# Editing a minibinder against a bacterial RNA 2',3'-cyclic phosphodiesterase

The target is a bacterial RNA 2',3'-cyclic phosphodiesterase.

Target sequence: MRLFLSLVPPIAIRALLLDRMQGLVVARWQSDAQLHVTLRFVGETDRHGAEALLLALGAERFTRIEARLDGFGWFDRKGRVDQLWAGLAPREPLAALHARLDRLCVRAGFEPEARKYVPHVTIARFARSTAPDPAGVTAWMASQPPLPGDPFGFDALRLMQSHVGRDGSVYETIAAFPLRG

Starting binder: MKKYIVFYKEKNELKLEIFEDKKDFEKFQEKVNKKDDDNFVIMIAKTENVDLVISIFEKLKKRL

Computed backbone of the complex, before any changes:
């Protein structure tokens, strides 16, 4: 099972992001079901690993986090953009939750996460053969109206399974831990 | 066949319910999640592996 920990933005935020998904021909735009905030990738996991992780998560109390959309950005590999995303602010509460989940994962027997955490919602991916350089994506970003800054909350921390589908990744929530507070 | 599972507290007692119907699960979750210290939902799950989830529930009862 390929697992990751995530938050799902409310329906109004997902609808707003879906409405912006046009005007970049090479983009593989994400669907409503694909919109999420990754908190921690877990990776390929057997039944024993999944049990250990669920036990660690079930013993914890997770409090509500409020965020707002904070502009657009991208990630690249060797000068070719592989993801276009919407940013989230403030970053500190999401980064703290990421760090807490990383410690929980390590205690449950998973490798520590070494990469810097940047909270985001991926809205497009790009095939390696047609991936734009950053200039092509920044032109699209400059053409967009500003993202609204109204605050919103998340309802639950989700343990998701990733499947390979015909049109990209398919995600399924296998467990959810309601945020309290 | 995937089933829906709710771990929750009711009057500070840890409890488990299992559903096959999504609508019954959604109604139950809303009913029991009072969001107070003694009555709240801890975890929900959608899984084919009900035995794994029951094992997790029993282990959580021992820790909590």
């Amino acid at each position: 099972m390929r697992l990751f920990l995530s938050l799902v933005p409310p329906i109004a935020i997902r609808a707003l992001l879906l409405d912006r998904m046009q005007g970049l021909v090479v983009a593989r735009w994400q669907s409503d079901a694909q919109l999420h905030v990754t908190l921690r990738f877990v990776g390929e996991t057997d039944r024993h690993g999944a049990e250990a992780l669920l036990l660690a998560l079930g013993a914890e109390r997770f409090t509500r986090i409020e965020a707002r959309l904070d502009g657009f950005g991208w990630f690249d590999r060797k000068g070719r953009v592989d993801q276009l995303w919407a940013g989230l602010a403030p970053r500190e509460p999401l980064a703290a939750l990421h760090a807490r989940l990383d410690r929980l994962c390590v205690r449950a027997g998973f490798e520590p996460e070494a990469r810097k955490y940047v909270p985001h919602v991926t809205i497009a991916r790009f095939a390696r053969s047609t991936a734009p350089d950053p200039a092509g994506v920044t032109a699209w970003m400059a053409s967009q109206p500003p993202l609204p800054g109204d605050p919103f909350g998340f309802d639950a921390l989700r343990l998701m399974q990733s499947h390979v589908g015909r049109d990209g990744s398919v995600y399924e929530t296998i467990a959810a831990f309601p945020l309290r507070g | 066949m995937k089933k829906y599972i709710v771990f929750y507290k009711e009057k500070n007692e840890l409890k488990l319910e299992i559903f096959e119907d999504k609508k019954d699960f959604e109604k139950f979750q809303e009913k029991v999640n009072k969001k107070d210290d003694d009555n709240f939902v801890i975890m929900i799950a959608k899984t084919e592996n009900v035995d794994l989830v029951i094992s997790i529930f029993e282990k959580l009862k021992k820790r909590l």

Every structure and outcome here is a computed prediction, and none is a laboratory measurement.

## Round 1: I44V

I44, on the binder's third strand, makes a backbone hydrogen bond with target A176 and rests against that residue. With I44V, the binder is predicted to grip the target about as well as before.

Valine keeps both interactions. The hydrogen bond needs no side-chain atoms, and valine is also β-branched and suited to a strand, so the missing carbon probably matters little. The starting binder remains the best design so far.

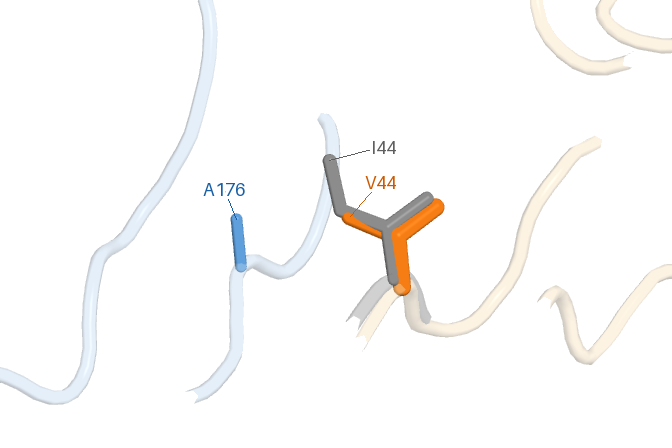
I44V beside target A176, with the old side chain in gray, the new one in orange and target residues in blue. These views use one predicted model apiece and draw its polar contacts as dashes; the description keeps to bonds found in a majority of the models.

## Round 2: F40K

F40, on the same binder strand, lies against target R180. It seems that F40K, placed in the best design so far, is highly unfavorable to predicted binding.

The variant has no reliable docked position. An aromatic ring can offer arginine a flat face to lie on, whereas lysine removes that face and probably adds charge repulsion. F40 stays.

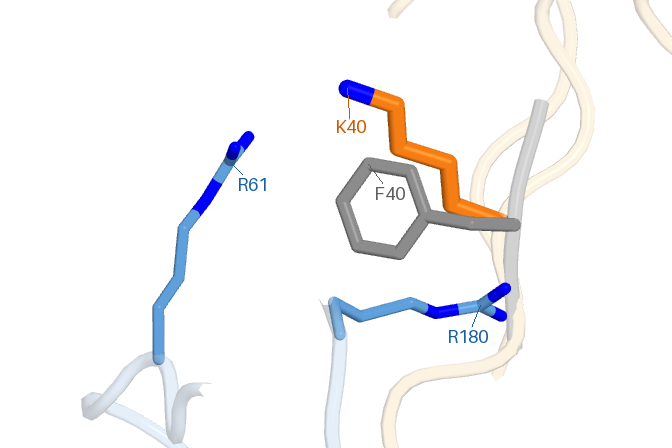
F40K with target R61 and R180.

## Round 3: K59H

K59, on the binder's second helix, forms a salt bridge with target E51 and leans on target L55. Benchmarked against the best design so far, the K59H variant ranks lower for predicted binding.

Its placement on the target is uncertain. Histidine's stiff, polar ring may fit poorly against L55, where lysine supplies a flexible hydrocarbon stem. The salt bridge is probably lost too, but this edit cannot separate the effects. It is not kept.

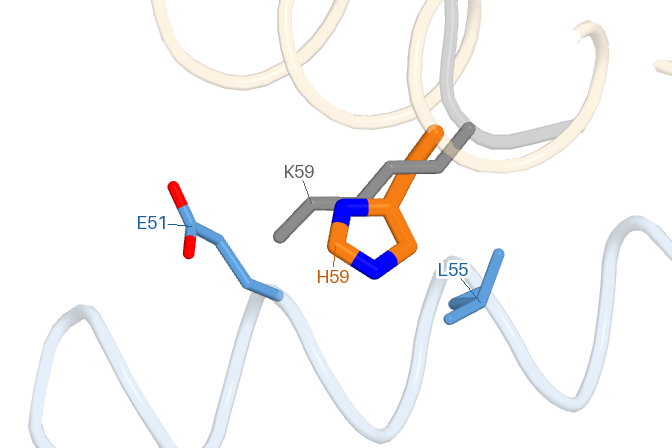
K59H with target E51 and L55.

## Round 4: A45D

The methyl group of binder A45, on the third strand, sits against target A175. The short version for A45D: likely worse binding.

No dependable arrangement of the complex emerges. Aspartate is a poor strand former, and here it would press a charge against a nonpolar neighbor. Either could disturb the pairing of binder and target strands, and alanine stays.

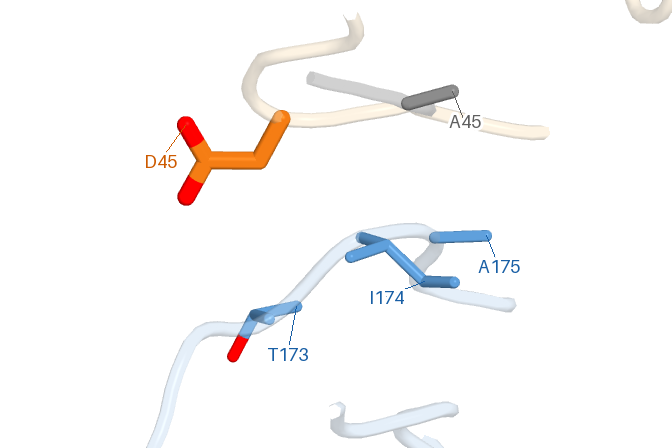
A45D laid onto the earlier design's pose, with target T173, I174 and A175.

## Round 5: I42P

Binder I42, also on the third strand, only grazes target G58, A176, F177 and P178. The model's verdict on I42P is that it makes the design bind far worse.

The variant cannot be placed with confidence. Since the old side chain contributes little contact, the backbone is the likelier cause. Proline lacks an amide hydrogen and restricts the chain's angles, which could distort the strand that presents the neighboring contacts. The edit is dropped.

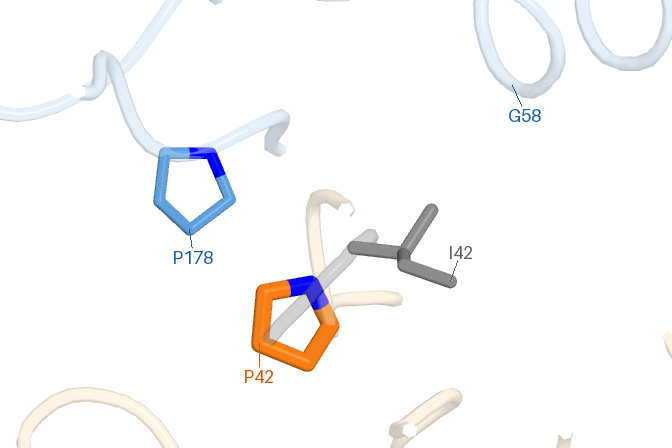
I42P laid onto the earlier design's pose, with target G58 and P178.

## Round 6: I56T

I56, on the binder's second helix, packs against E51 and L54 of a target helix. Predicted binding after I56T is about the same.

Threonine keeps L54 and trades the E51 contact for one with L55. Its smaller, branched shape apparently still fits this helical face, even with a hydroxyl group. The best design so far is unchanged.

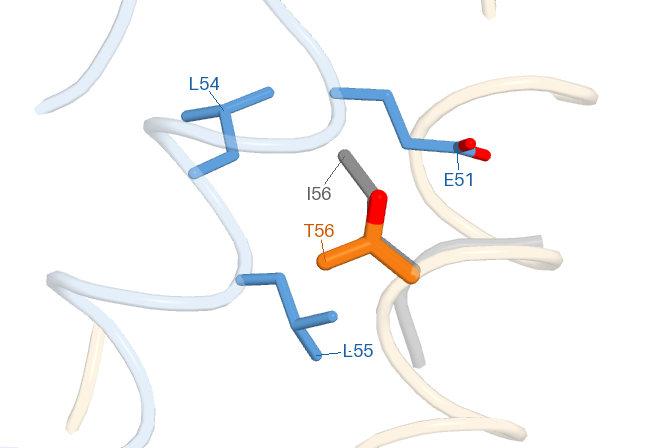
I56T with target E51, L54 and L55.

## Round 7: M43A

Binder M43 extends from the third strand to target A175 and F177. With M43A, the binder is expected to grip the target less well.

The model no longer settles on a binding position. Alanine is still nonpolar but is probably too short to cover the patch that methionine reaches. M43 stays.

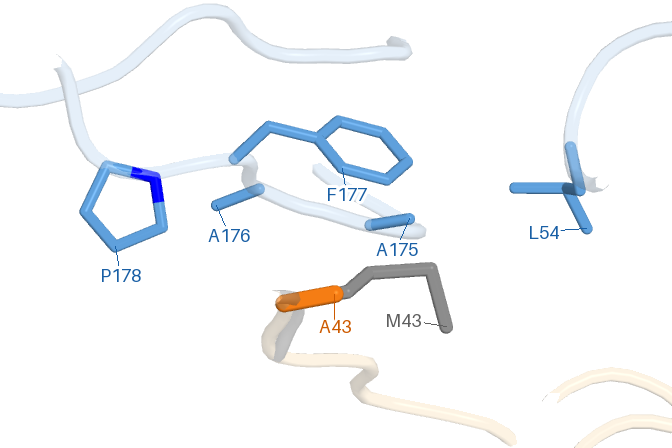
M43A with target L54, A175, A176, F177 and P178.

## Round 8: F40L

This edit exchanges the binder ring that rests on target R180 for a branched aliphatic group. In the prediction, F40L appears unfavorable to binding.

The docking is again uncertain. Leucine brings no charge, so repulsion alone cannot account for the sensitivity of this position. The ring's size or flat face seems to matter, and the edit is set aside.

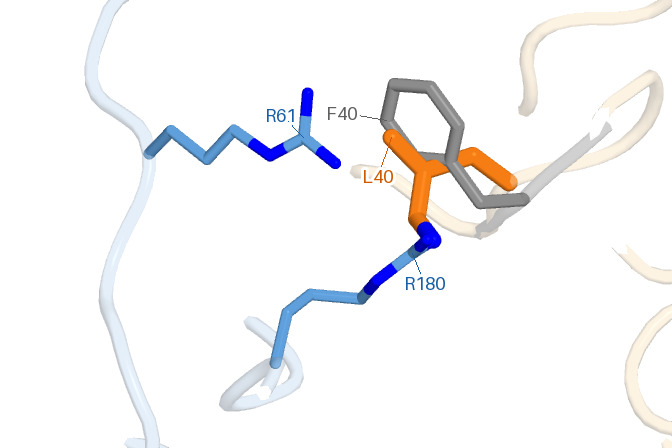
F40L with target R61 and R180.

## Round 9: M43R

Arginine replaces the binder methionine that contacts target A175 and F177. Compared with the best design so far, the M43R variant ranks far lower for predicted binding.

No trustworthy complex is obtained. Arginine has the length that alanine lacks, but its charged tip would probably be costly to bury on this nonpolar patch. Together, the two edits suggest a need for both reach and hydrophobicity, so M43 remains.

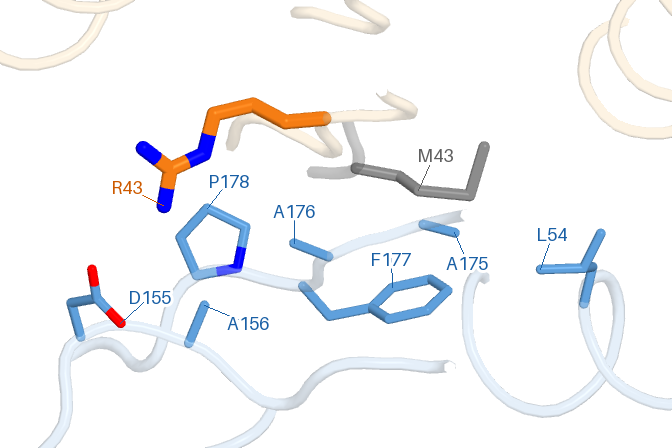
M43R laid onto the earlier design's pose, with target L54, D155, A156, A175, A176, F177 and P178.

## Round 10: F40I

Here the binder's F40, which contacts target R180, becomes a β-branched hydrophobic residue. In short, F40I likely means worse binding.

The variant lacks a well-defined position on the target. Isoleucine usually sits comfortably in strands, so the loss more plausibly comes from the missing ring than from a weakened strand. The edit is not carried forward.

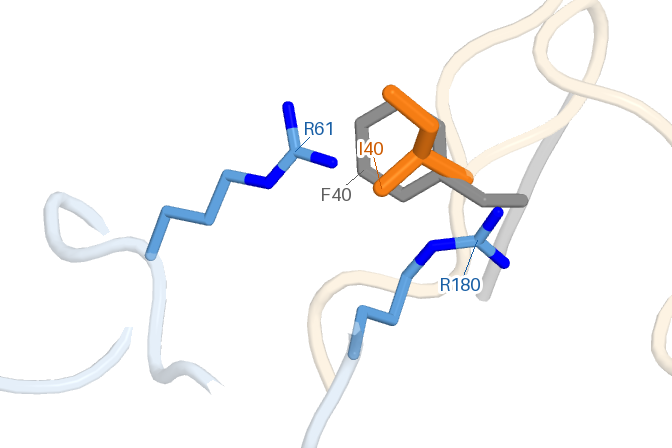
F40I with target R61 and R180.

## Round 11: F40Q

A neutral, polar side chain takes the place of binder F40 next to target R180. According to the model, F40Q makes the design bind worse.

How this variant would dock is unclear. Glutamine could accept a hydrogen bond from arginine, but that possibility does not seem to replace the aromatic surface. F40 stays, having outranked charged, aliphatic and polar substitutes, with lysine faring worst.

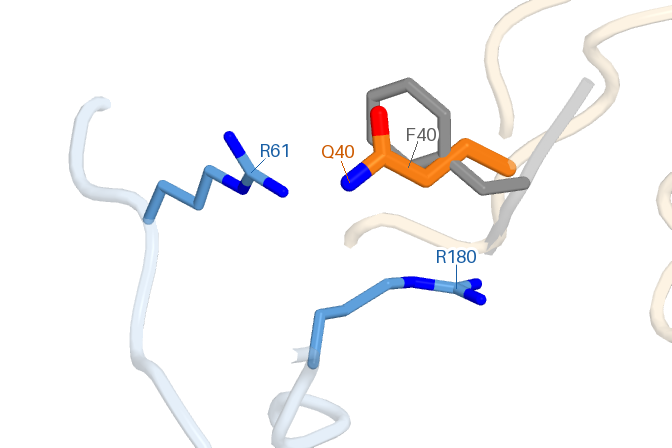
F40Q with target R61 and R180.

## Round 12: N49D

N49, in the binder loop between the third strand and second helix, makes only glancing contact with target R47. Predicted binding after N49D is much stronger.

D49 forms a salt bridge with R47. Aspartate is nearly the same shape as asparagine, so it probably adds the attraction without asking much of the loop. Binder I44 stops packing against target A176, and binder A45 against target A175, but the new charge pair appears to outweigh those losses. This becomes the best design so far.

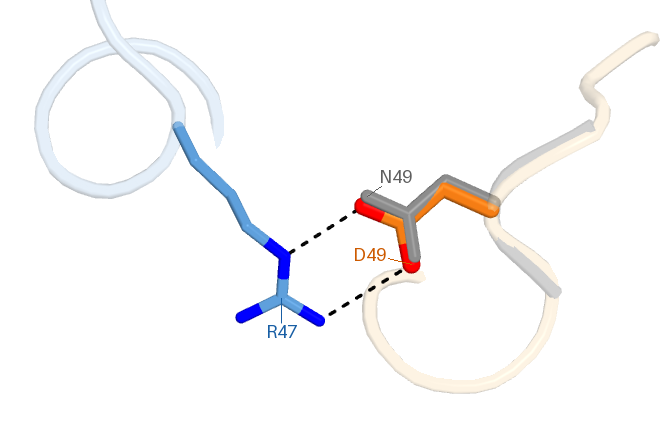
N49D with target R47.

## Round 13: I56V

In the design carrying D49, binder I56 touches target E51, L54 and L55. With I56V, the binder is predicted to grip the target better.

Valine touches the same residues, so the contacts do not explain the gain. A smaller, fully nonpolar group may let the helices sit together more easily. Threonine, of similar size, made little difference, though it is more polar and was tried without D49. V56 joins D49 in the best design so far.

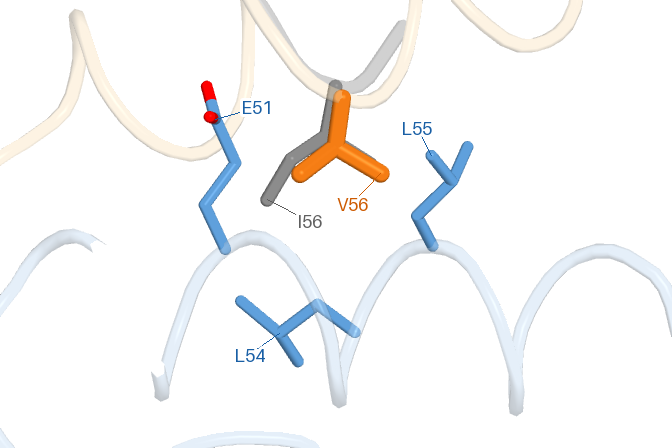
I56V with target E51, L54 and L55.

## Round 14: I44E

Binder I44 now meets target A176 through its backbone hydrogen bond alone. Placed in the best design so far, I44E seems strongly unfavorable to predicted binding.

The binder slips along the target strand. The E44 backbone bonds to target I174, and binder I42 takes over the bond to A176. Binder V41 moves from target P178 to F177, while binder F40 picks up P178. Binder I42 also leaves target G58, and binder D37 loses a salt bridge with target R180.

Since valine was tolerated, the likely problem is glutamate's charge or its weaker preference for strands. A side chain can apparently help set the strand's alignment even when the contact runs through the backbone. I44 stays.

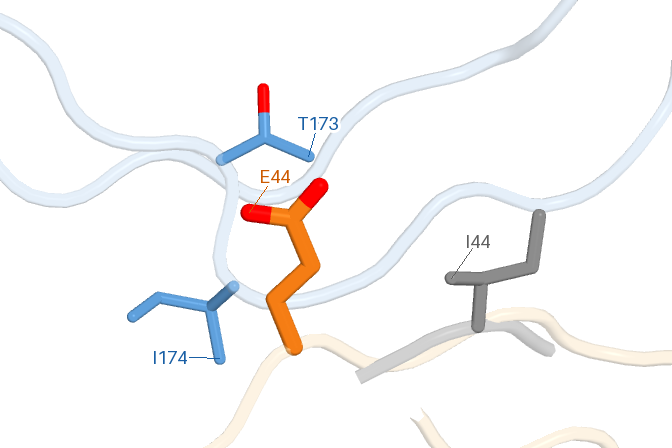
I44E, with the old binder laid onto the new pose, beside target T173 and I174.

## Round 15: I5V

I5, on the binder's first strand, has no persistent contact with the target. Set against the best design so far, the I5V variant ranks about equally for predicted binding.

Valine makes no lasting contact either. A conservative change away from the interface probably leaves the fold and binding surface intact. The edit is not adopted.

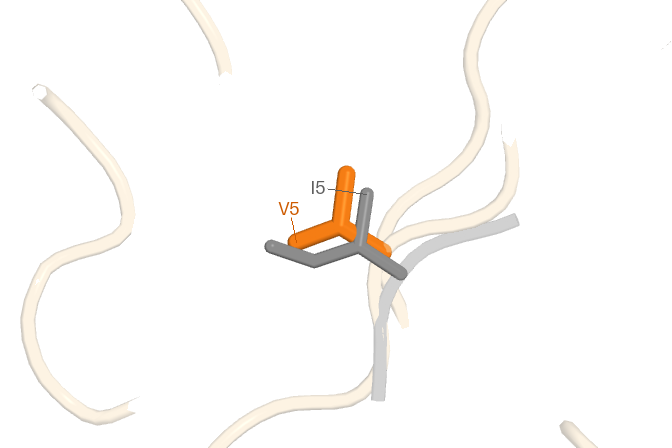
I5V, with no target residue close enough to be drawn.

## Round 16: K59L

Binder K59 still pairs its charge with target E51 and lies against target L55. The short version for K59L: likely no real change in binding.

Leucine gives up the salt bridge but packs against both E51 and L55, which may compensate. A positive charge therefore seems optional in this design. Histidine's poorer result could reflect its shape and polarity, although it was tried before D49 and V56 were present. K59 is retained.

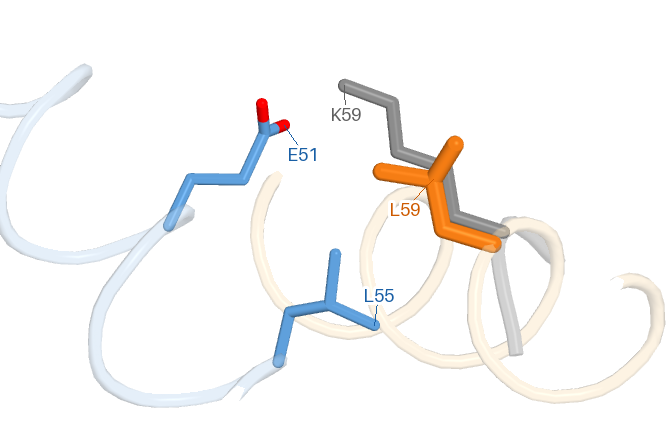
K59L with target E51 and L55.

## The resulting design

The best design overall carries N49D and I56V. Its predicted binding is far better than the starting binder's, and its interface is modelled with confidence.

Final binder: MKKYIVFYKEKNELKLEIFEDKKDFEKFQEKVNKKDDDNFVIMIAKTEDVDLVISVFEKLKKRL

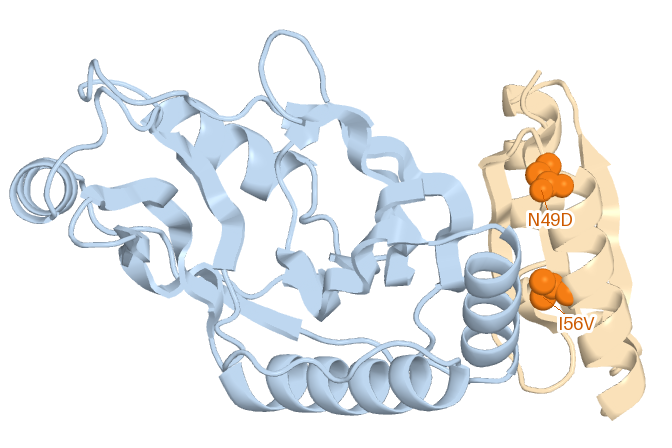
The whole final complex, with the target in pale blue, the binder in pale orange and the side chains that differ from the start as orange spheres.

## What this target wants from a binder

The predictions favor a strand paired with the target's C-terminal strand, through backbone hydrogen bonds from binder I44 to target A176 and binder K46 to target I174. Along the binder strand, they favor an aromatic ring at 40 against target R180, a long nonpolar side chain at 43 over target A175 and F177, and isoleucine or valine at 44. Alanine is preferred to aspartate at 45.

They also favor a binder helix that covers target E51, L54, L55, G58 and A59. Binder L52, S55, V56, K59, L60 and R63 line this face. Valine is the preferred residue at 56, and either lysine or leucine serves at 59.

At the edges, the largest predicted gain comes from an acidic residue at binder position 49, facing target R47. Binder D37 also pairs with target R61 and R180, and binder K2 with target E172, though no edit tests those residues.

The predictions weigh against proline at binder position 42, the charged substitutions tried at 40, 43, 44 and 45, shortening M43 to alanine, histidine at 59, and giving up the ring of F40.